The target is a rhodanese-like domain-containing protein from Alteribacter, and the sequence used here may cover only one domain of it. The site is helical, running from a largely nonpolar stretch near the N terminus to a hydrophobic patch bordered by basic side chains.

Target sequence: MLEILLVLTAATIAGRFLYRRYMPLFRVSCVSMDTLMTKKDARILDIRDYQTVHTAPVEGAVNIPMPYMYRQYMEAGTEPVYLVASDMVDVHLAARFLKKRGIQVKGFSIKNSTYVCRQQTQEV

The starting design is a minibinder of 75 residues: HESEEEREKREMRKRLITIAISLIILITVLEAIEKNEFEMEEFKETFGIDKKELKEIIKLLKEALPRTLAALAAL

Modelled complex:
Amino acid sequence: MLEILLVLTAATIAGRFLYRRYMPLFRVSCVSMDTLMTKKDARILDIRDYQTVHTAPVEGAVNIPMPYMYRQYMEAGTEPVYLVASDMVDVHLAARFLKKRGIQVKGFSIKNSTYVCRQQTQEV
Amino acid sequence: HESEEEREKREMRKRLITIAISLIILITVLEAIEKNEFEMEEFKETFGIDKKELKEIIKLLKEALPRTLAALAAL
Repeated sequence: MLEILLVLTAATIAGRFLYRRYMPLFRVSCVSMDTLMTKKDARILDIRDYQTVHTAPVEGAVNIPMPYMYRQYMEAGTEPVYLVASDMVDVHLAARFLKKRGIQVKGFSIKNSTYVCRQQTQEV
Repeated sequence: HESEEEREKREMRKRLITIAISLIILITVLEAIEKNEFEMEEFKETFGIDKKELKEIIKLLKEALPRTLAALAAL
């Protein structure tokens, strides 16, 4: 009895943890940084930490690091956004968070490389 | 051709191993959540458990793991 409950609890917690980090996003496209800078119909939300943004800023972006997202996400407004992030885990977490609050995430860019994104994990 | 005592030890060993693995998974995942401010806030929103409470849960799990391993070693 007790061991079964422990196993179920561990599985639920671990499953939720992994799902939220790695489940692909539908209808949120990866774009290159150059393409991102041409988008005028949405705001750029940079979710990298302050130190990283200070050394490699993105022009015109509102910077709200992930640790502050719960307190500060309204500073990006309610309009659609493009995310600038350091990795896909933060993209997944932020996009799900913003979608739950009614903010459309149109796409993202990883400012860790000049590499153009793959679409394999996003769309059919 | 296994005695009743040998069977009971084998079953208890299986149970203790299962408990230990589950404890390791919980400790690992919960610490990762507690140390990430975004994850901590989302966990609190989802389960109603704040950071202080989660640290206590992690502490209890970390106290249970060595006792489980000691019981396993005694078999």

Structures and outcomes are all computed, not measured, with each comparison resting on how a predicted interface is rated.

In the starting model, the binder's first helix lies along the target from E3 to F17. Its second helix places F38 among the target's M66, M69, Y70, L93 and F97, while nearby binder glutamates pair with the target's R20, R21, K100 and R101.

Trial 1 swaps E to K at position 39 in the binder's second helix, where the glutamate forms salt bridges with target R20 and R21 and rests against R21. The variant scores far below the starting design, and it cannot be placed on the target with confidence. A positive side chain facing these arginines probably turns attraction into repulsion.

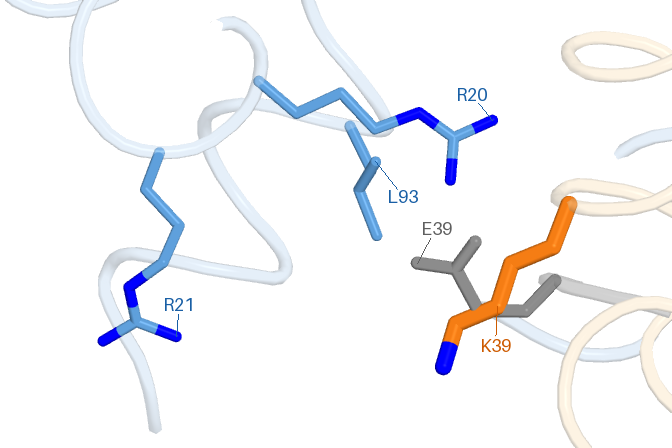
E to K at position 39 near target R20, R21 and L93, with the old side chain gray, the new one orange and target residues blue. Dashes in these pictures mark polar contacts in a single prediction; only those that persist from model to model count as bonds in the text.

Trial 2 combines S to L at position 22, which touches target L6 from the first helix, with E to V at position 39, the partner of target R20 and R21. Together they score far below the start. No reliable arrangement of the complex emerges. Valine cannot form salt bridges, which may be the cause, although the leucine's share is unknown.

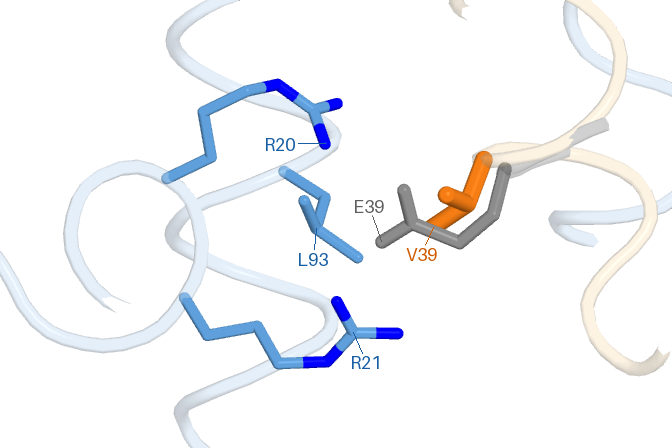
E to V at position 39, overlaid on the earlier design's pose, with target R20, R21 and L93.

In trial 3 the swap is F to W at position 38, whose ring sits among target M66, M69, Y70, L93 and F97. This design scores below the start. Tryptophan reaches the same residues, but binder A32 loses target F17, binder E37 loses target P67, and binder E39 shifts its packing from target R21 to F17. The larger ring seems to fit only by displacing its neighbors.

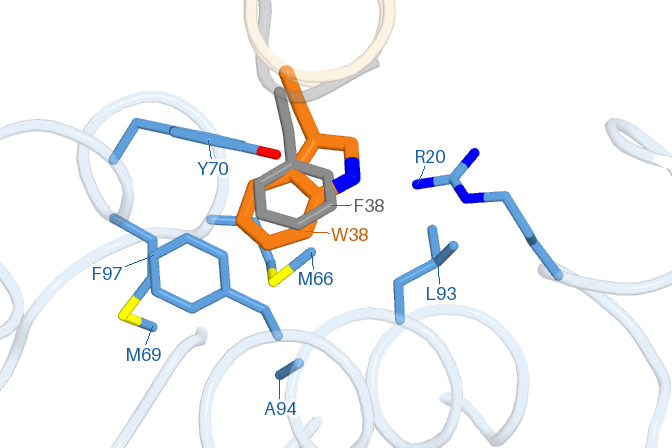
F to W at position 38, with target residues including M66, M69, Y70, L93 and F97.

Trial 4 changes S to R at position 22, beside target L6, and E to D at position 39, opposite target R20 and R21. The result scores far below the starting design, with no dependable placement. Aspartate keeps the charge but may be too short here, or arginine may suit the nonpolar L6 poorly; the trial cannot separate these possibilities.

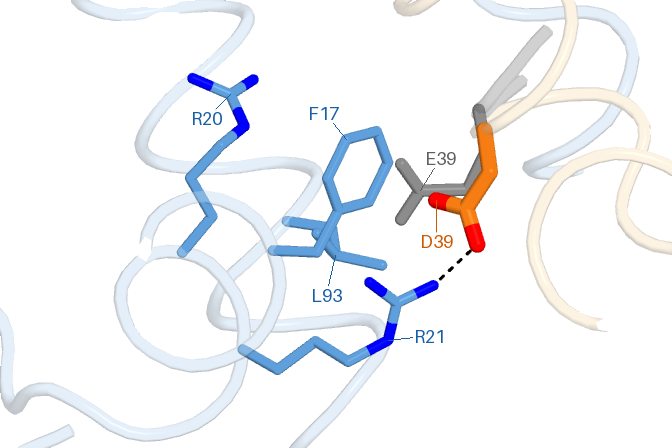
E to D at position 39, beside target F17, R20, R21 and L93.

Trial 5 pairs R to K at position 15, where the first helix makes a salt bridge to target E3, with F to M at position 38 in the hydrophobic patch. It scores below the start. Lysine touches E3 without the salt bridge, and methionine misses target Y70. Binder E42 also leaves Y70 and trades its bridge to target R20 for bridges to K100 and R101. Either swap could account for the decline.

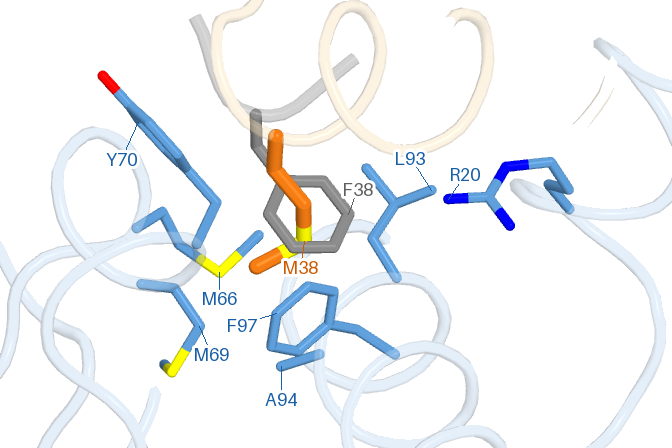
F to M at position 38, with target residues including M66, M69, Y70 and F97.

Trial 6 makes a single swap, F to E at position 38, replacing the ring that meets the target's methionines and aromatics. The design scores far below the start, and its position on the target becomes uncertain. Burying a carboxylate among nonpolar groups is costly, which is the likely explanation.

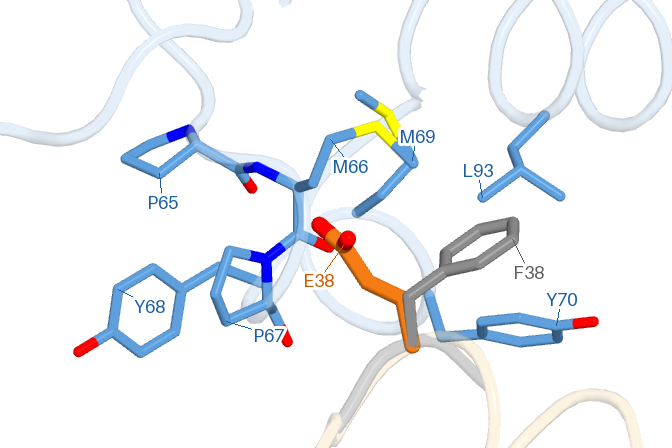
F to E at position 38, overlaid on the earlier design's pose, near target M66, M69, Y70 and L93.

Trial 7 introduces I to W at position 25, which only grazes target A10 and A14, and E to L at position 39, which pairs with target R20 and R21. Against the start, this scores far below. The prediction yields no trustworthy complex. Losing the acid is a plausible cause, though the bulky tryptophan may also interfere.

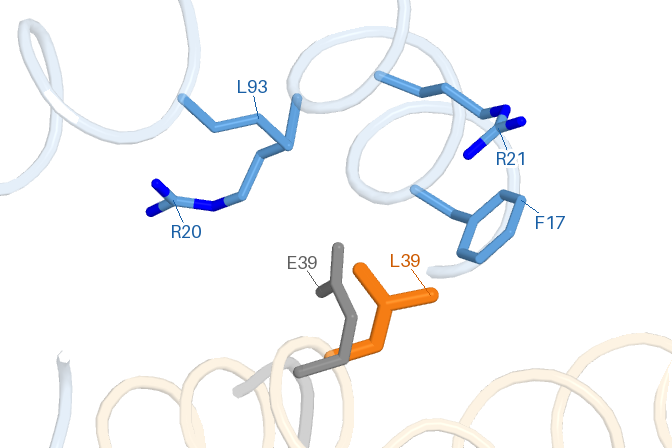
E to L at position 39, shown with target F17, R20, R21 and L93.

Both swaps in trial 8 lie in the second helix: E to I at position 41, which leans on target Y70, and F to I at position 43, which skims target I13. The pair scores far below the start. Binder I41 still meets Y70 and binder I43 brushes target R16. Elsewhere, binder E45 loses its hydrogen bond to Y70, and binder L26 and E39 stop packing against target T9 and R21, respectively. Such scattered losses suggest that the helices have shifted.

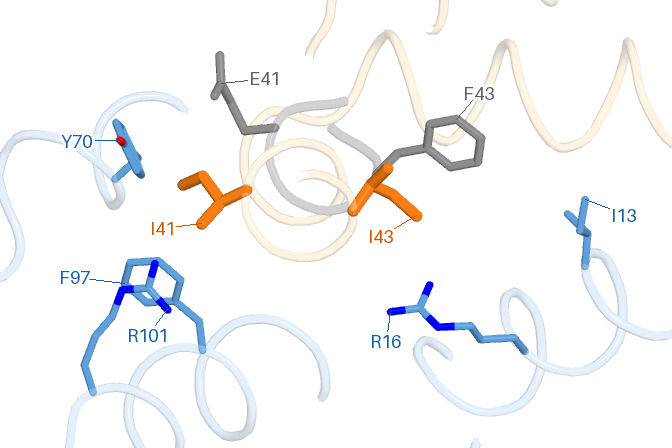
E to I at position 41 and F to I at position 43, near target I13, R16 and Y70.

Trial 9 swaps E to D at position 42, a second-helix acid that lies against target R20 and Y70 and forms a salt bridge with R20. The variant scores above the start and becomes the best design so far, so D42 is carried forward. Aspartate keeps those contacts and adds a salt bridge to target R16 and a hydrogen bond to Y70. The shorter side chain appears to hold its charge where these partners can share it.

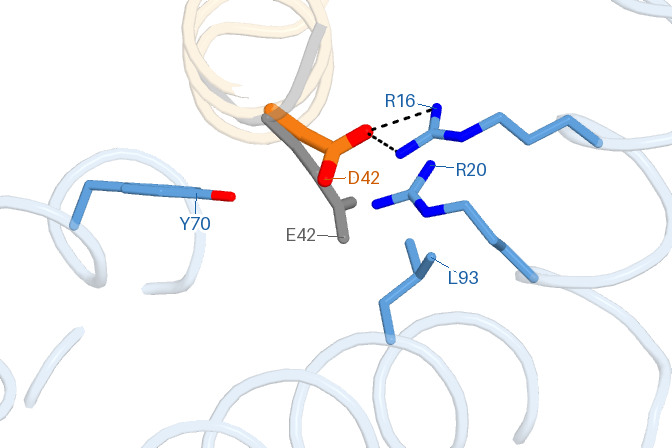
E to D at position 42, among target R16, R20, Y70 and L93.

Trial 10 adds T to I at position 18, in marginal contact with target V7, and F to W at position 38 in the hydrophobic patch. This combination scores far below the best design so far. Each new residue keeps its predecessor's partners, while target I13 loses binder F47 and gains binder L30. Tryptophan may again crowd the patch, but the contacts do not explain so large a drop.

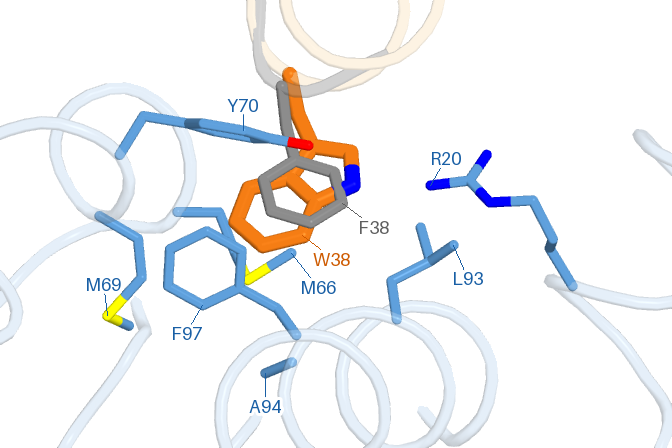
F to W at position 38, with target residues including M69, Y70, L93 and F97.

Trial 11 changes L to Q at position 26, which covers target T9, A10 and I13, and F to A at position 47, which meets target I13 and R16. It scores far below the best design so far. Glutamine keeps T9 and A10 and hydrogen bonds to the backbone of target L6 but leaves I13, and alanine makes no lasting contact. Binder L23 also loses L6. Reduced nonpolar coverage probably matters, even though binder I25 and L30 now reach target A10 and I13, respectively.

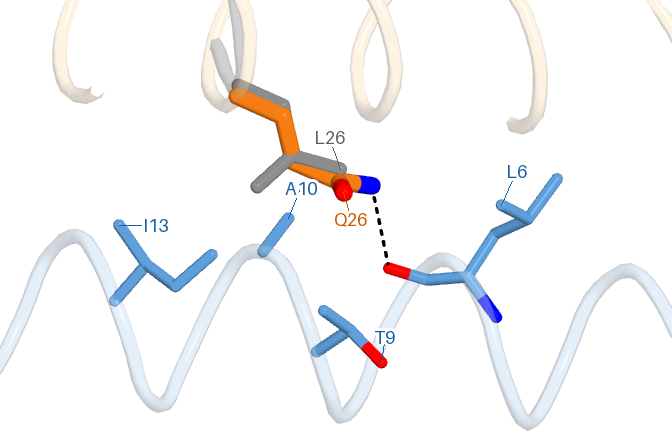
L to Q at position 26, facing target L6, T9, A10 and I13.

Trial 12 alters neighboring first-helix residues that both touch target F17, with A to L at position 32 and I to M at position 33. The variant scores about level with the best design so far and is not kept. Both replacements still contact F17, suggesting that this edge accepts nonpolar side chains of different shapes.

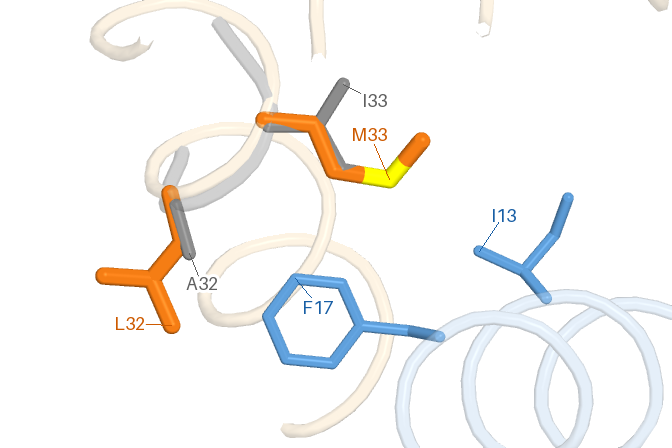
A to L at position 32 and I to M at position 33, with target I13 and F17.

In trial 13 the swap is E to W at position 39, where the glutamate now rests on target F17 while bridging to R20 and R21. The design scores far below the best design so far, and no convincing binding geometry is predicted. An aromatic ring apparently cannot stand in for the charge pairing, even with F17 nearby.

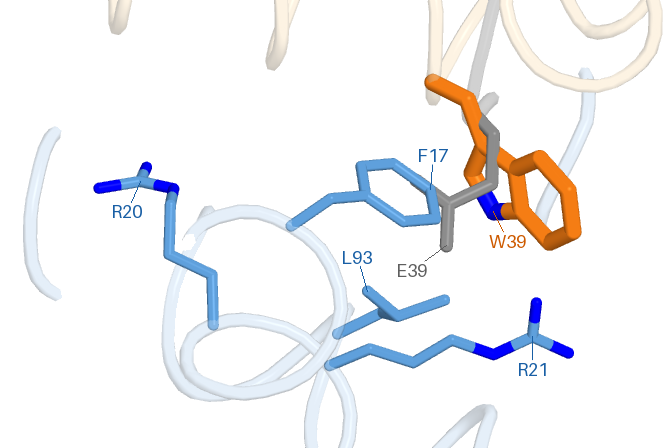
E to W at position 39, next to target F17, R20, R21 and L93.

Trial 14 combines R to T at position 15, the partner of target E3, with E to F at position 45, which hydrogen bonds to target Y70 and bridges to K100 and R101. The outcome scores below the best design so far. Threonine touches E3 and hydrogen bonds to it, whereas phenylalanine scarcely reaches Y70. Lost salt bridges at either position could be responsible.

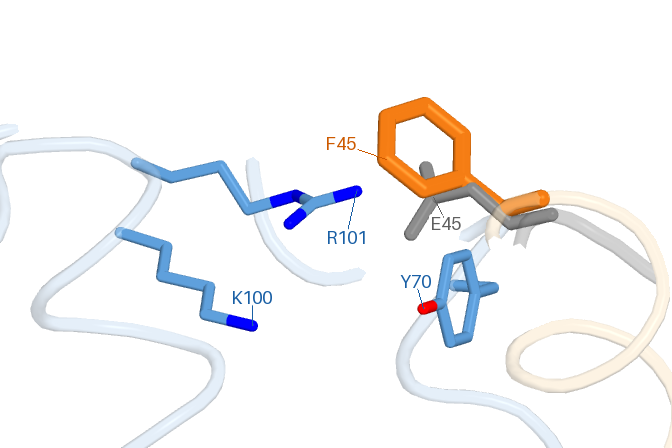
E to F at position 45, with target Y70, K100 and R101.

Trial 15 swaps L to Y at position 26, where the first helix presses on target T9, A10 and I13. This scores far below the best design so far. Tyrosine contacts target L6, T9 and A10, with hydrogen bonds to T9 and the A10 backbone, but gives up I13. Binder L23 loses L6 as binder I25 gains A10. As with glutamine, new hydrogen bonds seem a poor exchange for leucine's nonpolar fit.

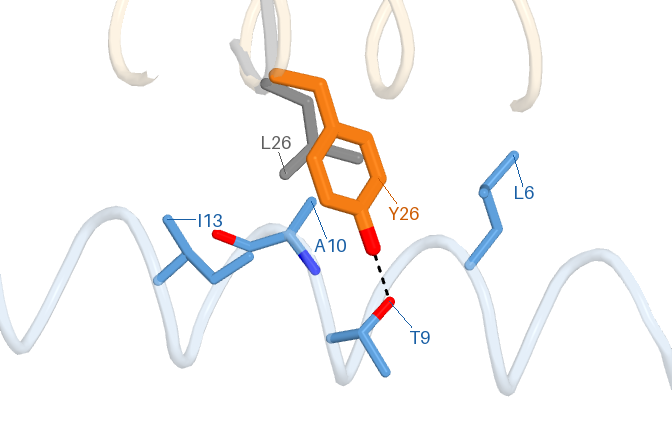
L to Y at position 26, against target L6, T9, A10 and I13.

Trial 16 makes the swaps E to T at position 45, which engages target Y70, K100 and R101, and F to M at position 47, which lies on target I13 and R16. They score far below the best design so far. Threonine retains only packing against Y70, methionine finds no stable partner, and binder T46 lets go of R16, although binder L30 gains I13. This end of the second helix probably loosens, through either swap or both.

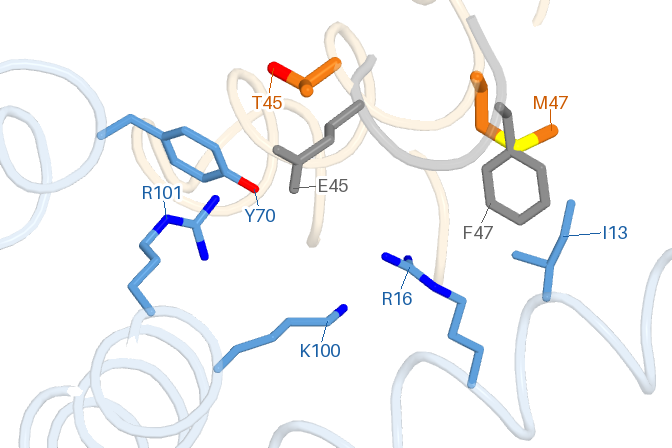
E to T at position 45 and F to M at position 47, with target I13, R16, Y70, K100 and R101.

Trial 17 joins R to N at position 15, which bridges to target E3, with F to M at position 38 in the hydrophobic patch. The design scores below the best design so far. Asparagine meets E3 through a hydrogen bond instead of a salt bridge. Methionine keeps target M66, M69 and F97 and gains A94, but loses Y70 and L93. Binder D42 stops packing against Y70 and picks up a bridge to target K100. The missing charge and the missing ring may each contribute.

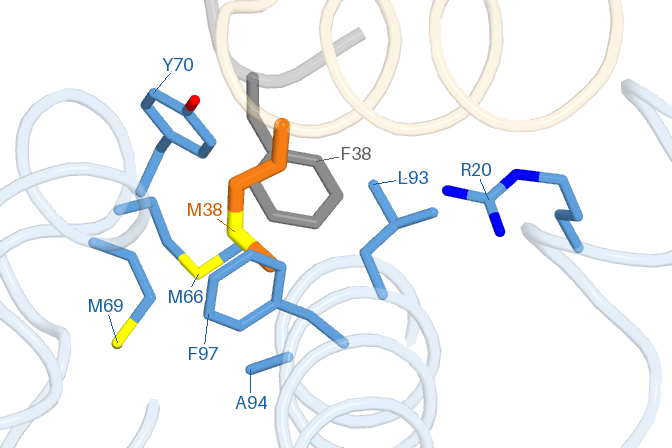
F to M at position 38, with target residues including M66, M69, Y70, A94 and F97.

Trial 18 changes V to T at position 29, which touches target I13, A14 and F17, and E to D at position 41, which touches target Y70. The variant scores above the best design so far, and both swaps are kept. Threonine holds I13 and F17 but not A14, and aspartate stays on Y70. Binder I25 and E45 gain packing against target A10 and Y70, respectively, while binder F47 leaves target R16. A small resettling of the helices may help, but neither swap can be credited alone.

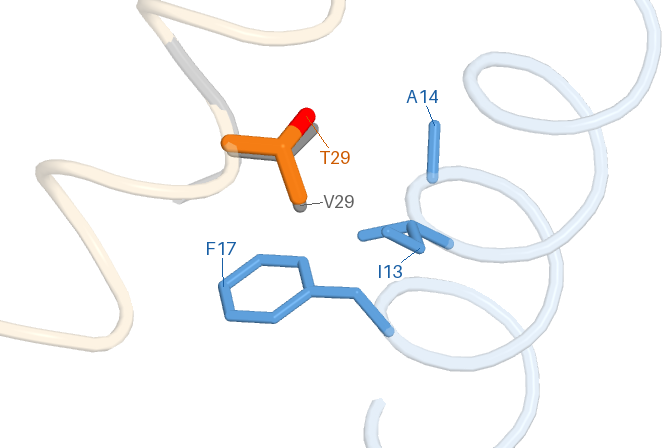
V to T at position 29, with target I13, A14 and F17.

The best design overall carries T29, D41 and D42, scores far above the start, and has a confidently predicted interface.

Its sequence is: HESEEEREKREMRKRLITIAISLIILITTLEAIEKNEFEMDDFKETFGIDKKELKEIIKLLKEALPRTLAALAAL

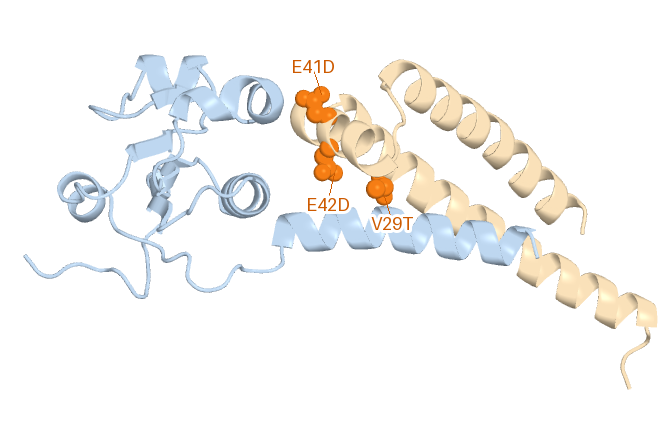
The whole final complex, with the target pale blue, the binder pale orange and the side chains that differ from the start as orange spheres.

The predictions favor a binder that lays a mostly nonpolar helix along target L6, A10, I13 and F17. On that helix, leucine is preferred to tyrosine at position 26, threonine is accommodated at 29, and positions 32 and 33 tolerate other nonpolar residues. Binder R15, opposite target E3, appears worth keeping, though it is only ever changed alongside another residue.

On the binder's second helix, the predictions favor phenylalanine at 38 for the hydrophobic patch and well-placed acids around it: glutamate at 39 for target R20 and R21, aspartate at 42 for target R16, R20 and Y70, and probably glutamate at 45 for target K100 and R101. Support for binder D41 and F47 likewise comes only from paired swaps. The changes to avoid are a negative charge or a larger ring at 38, any of the tested replacements for glutamate at 39, and hydrogen bonds gained at 26 at the expense of nonpolar packing.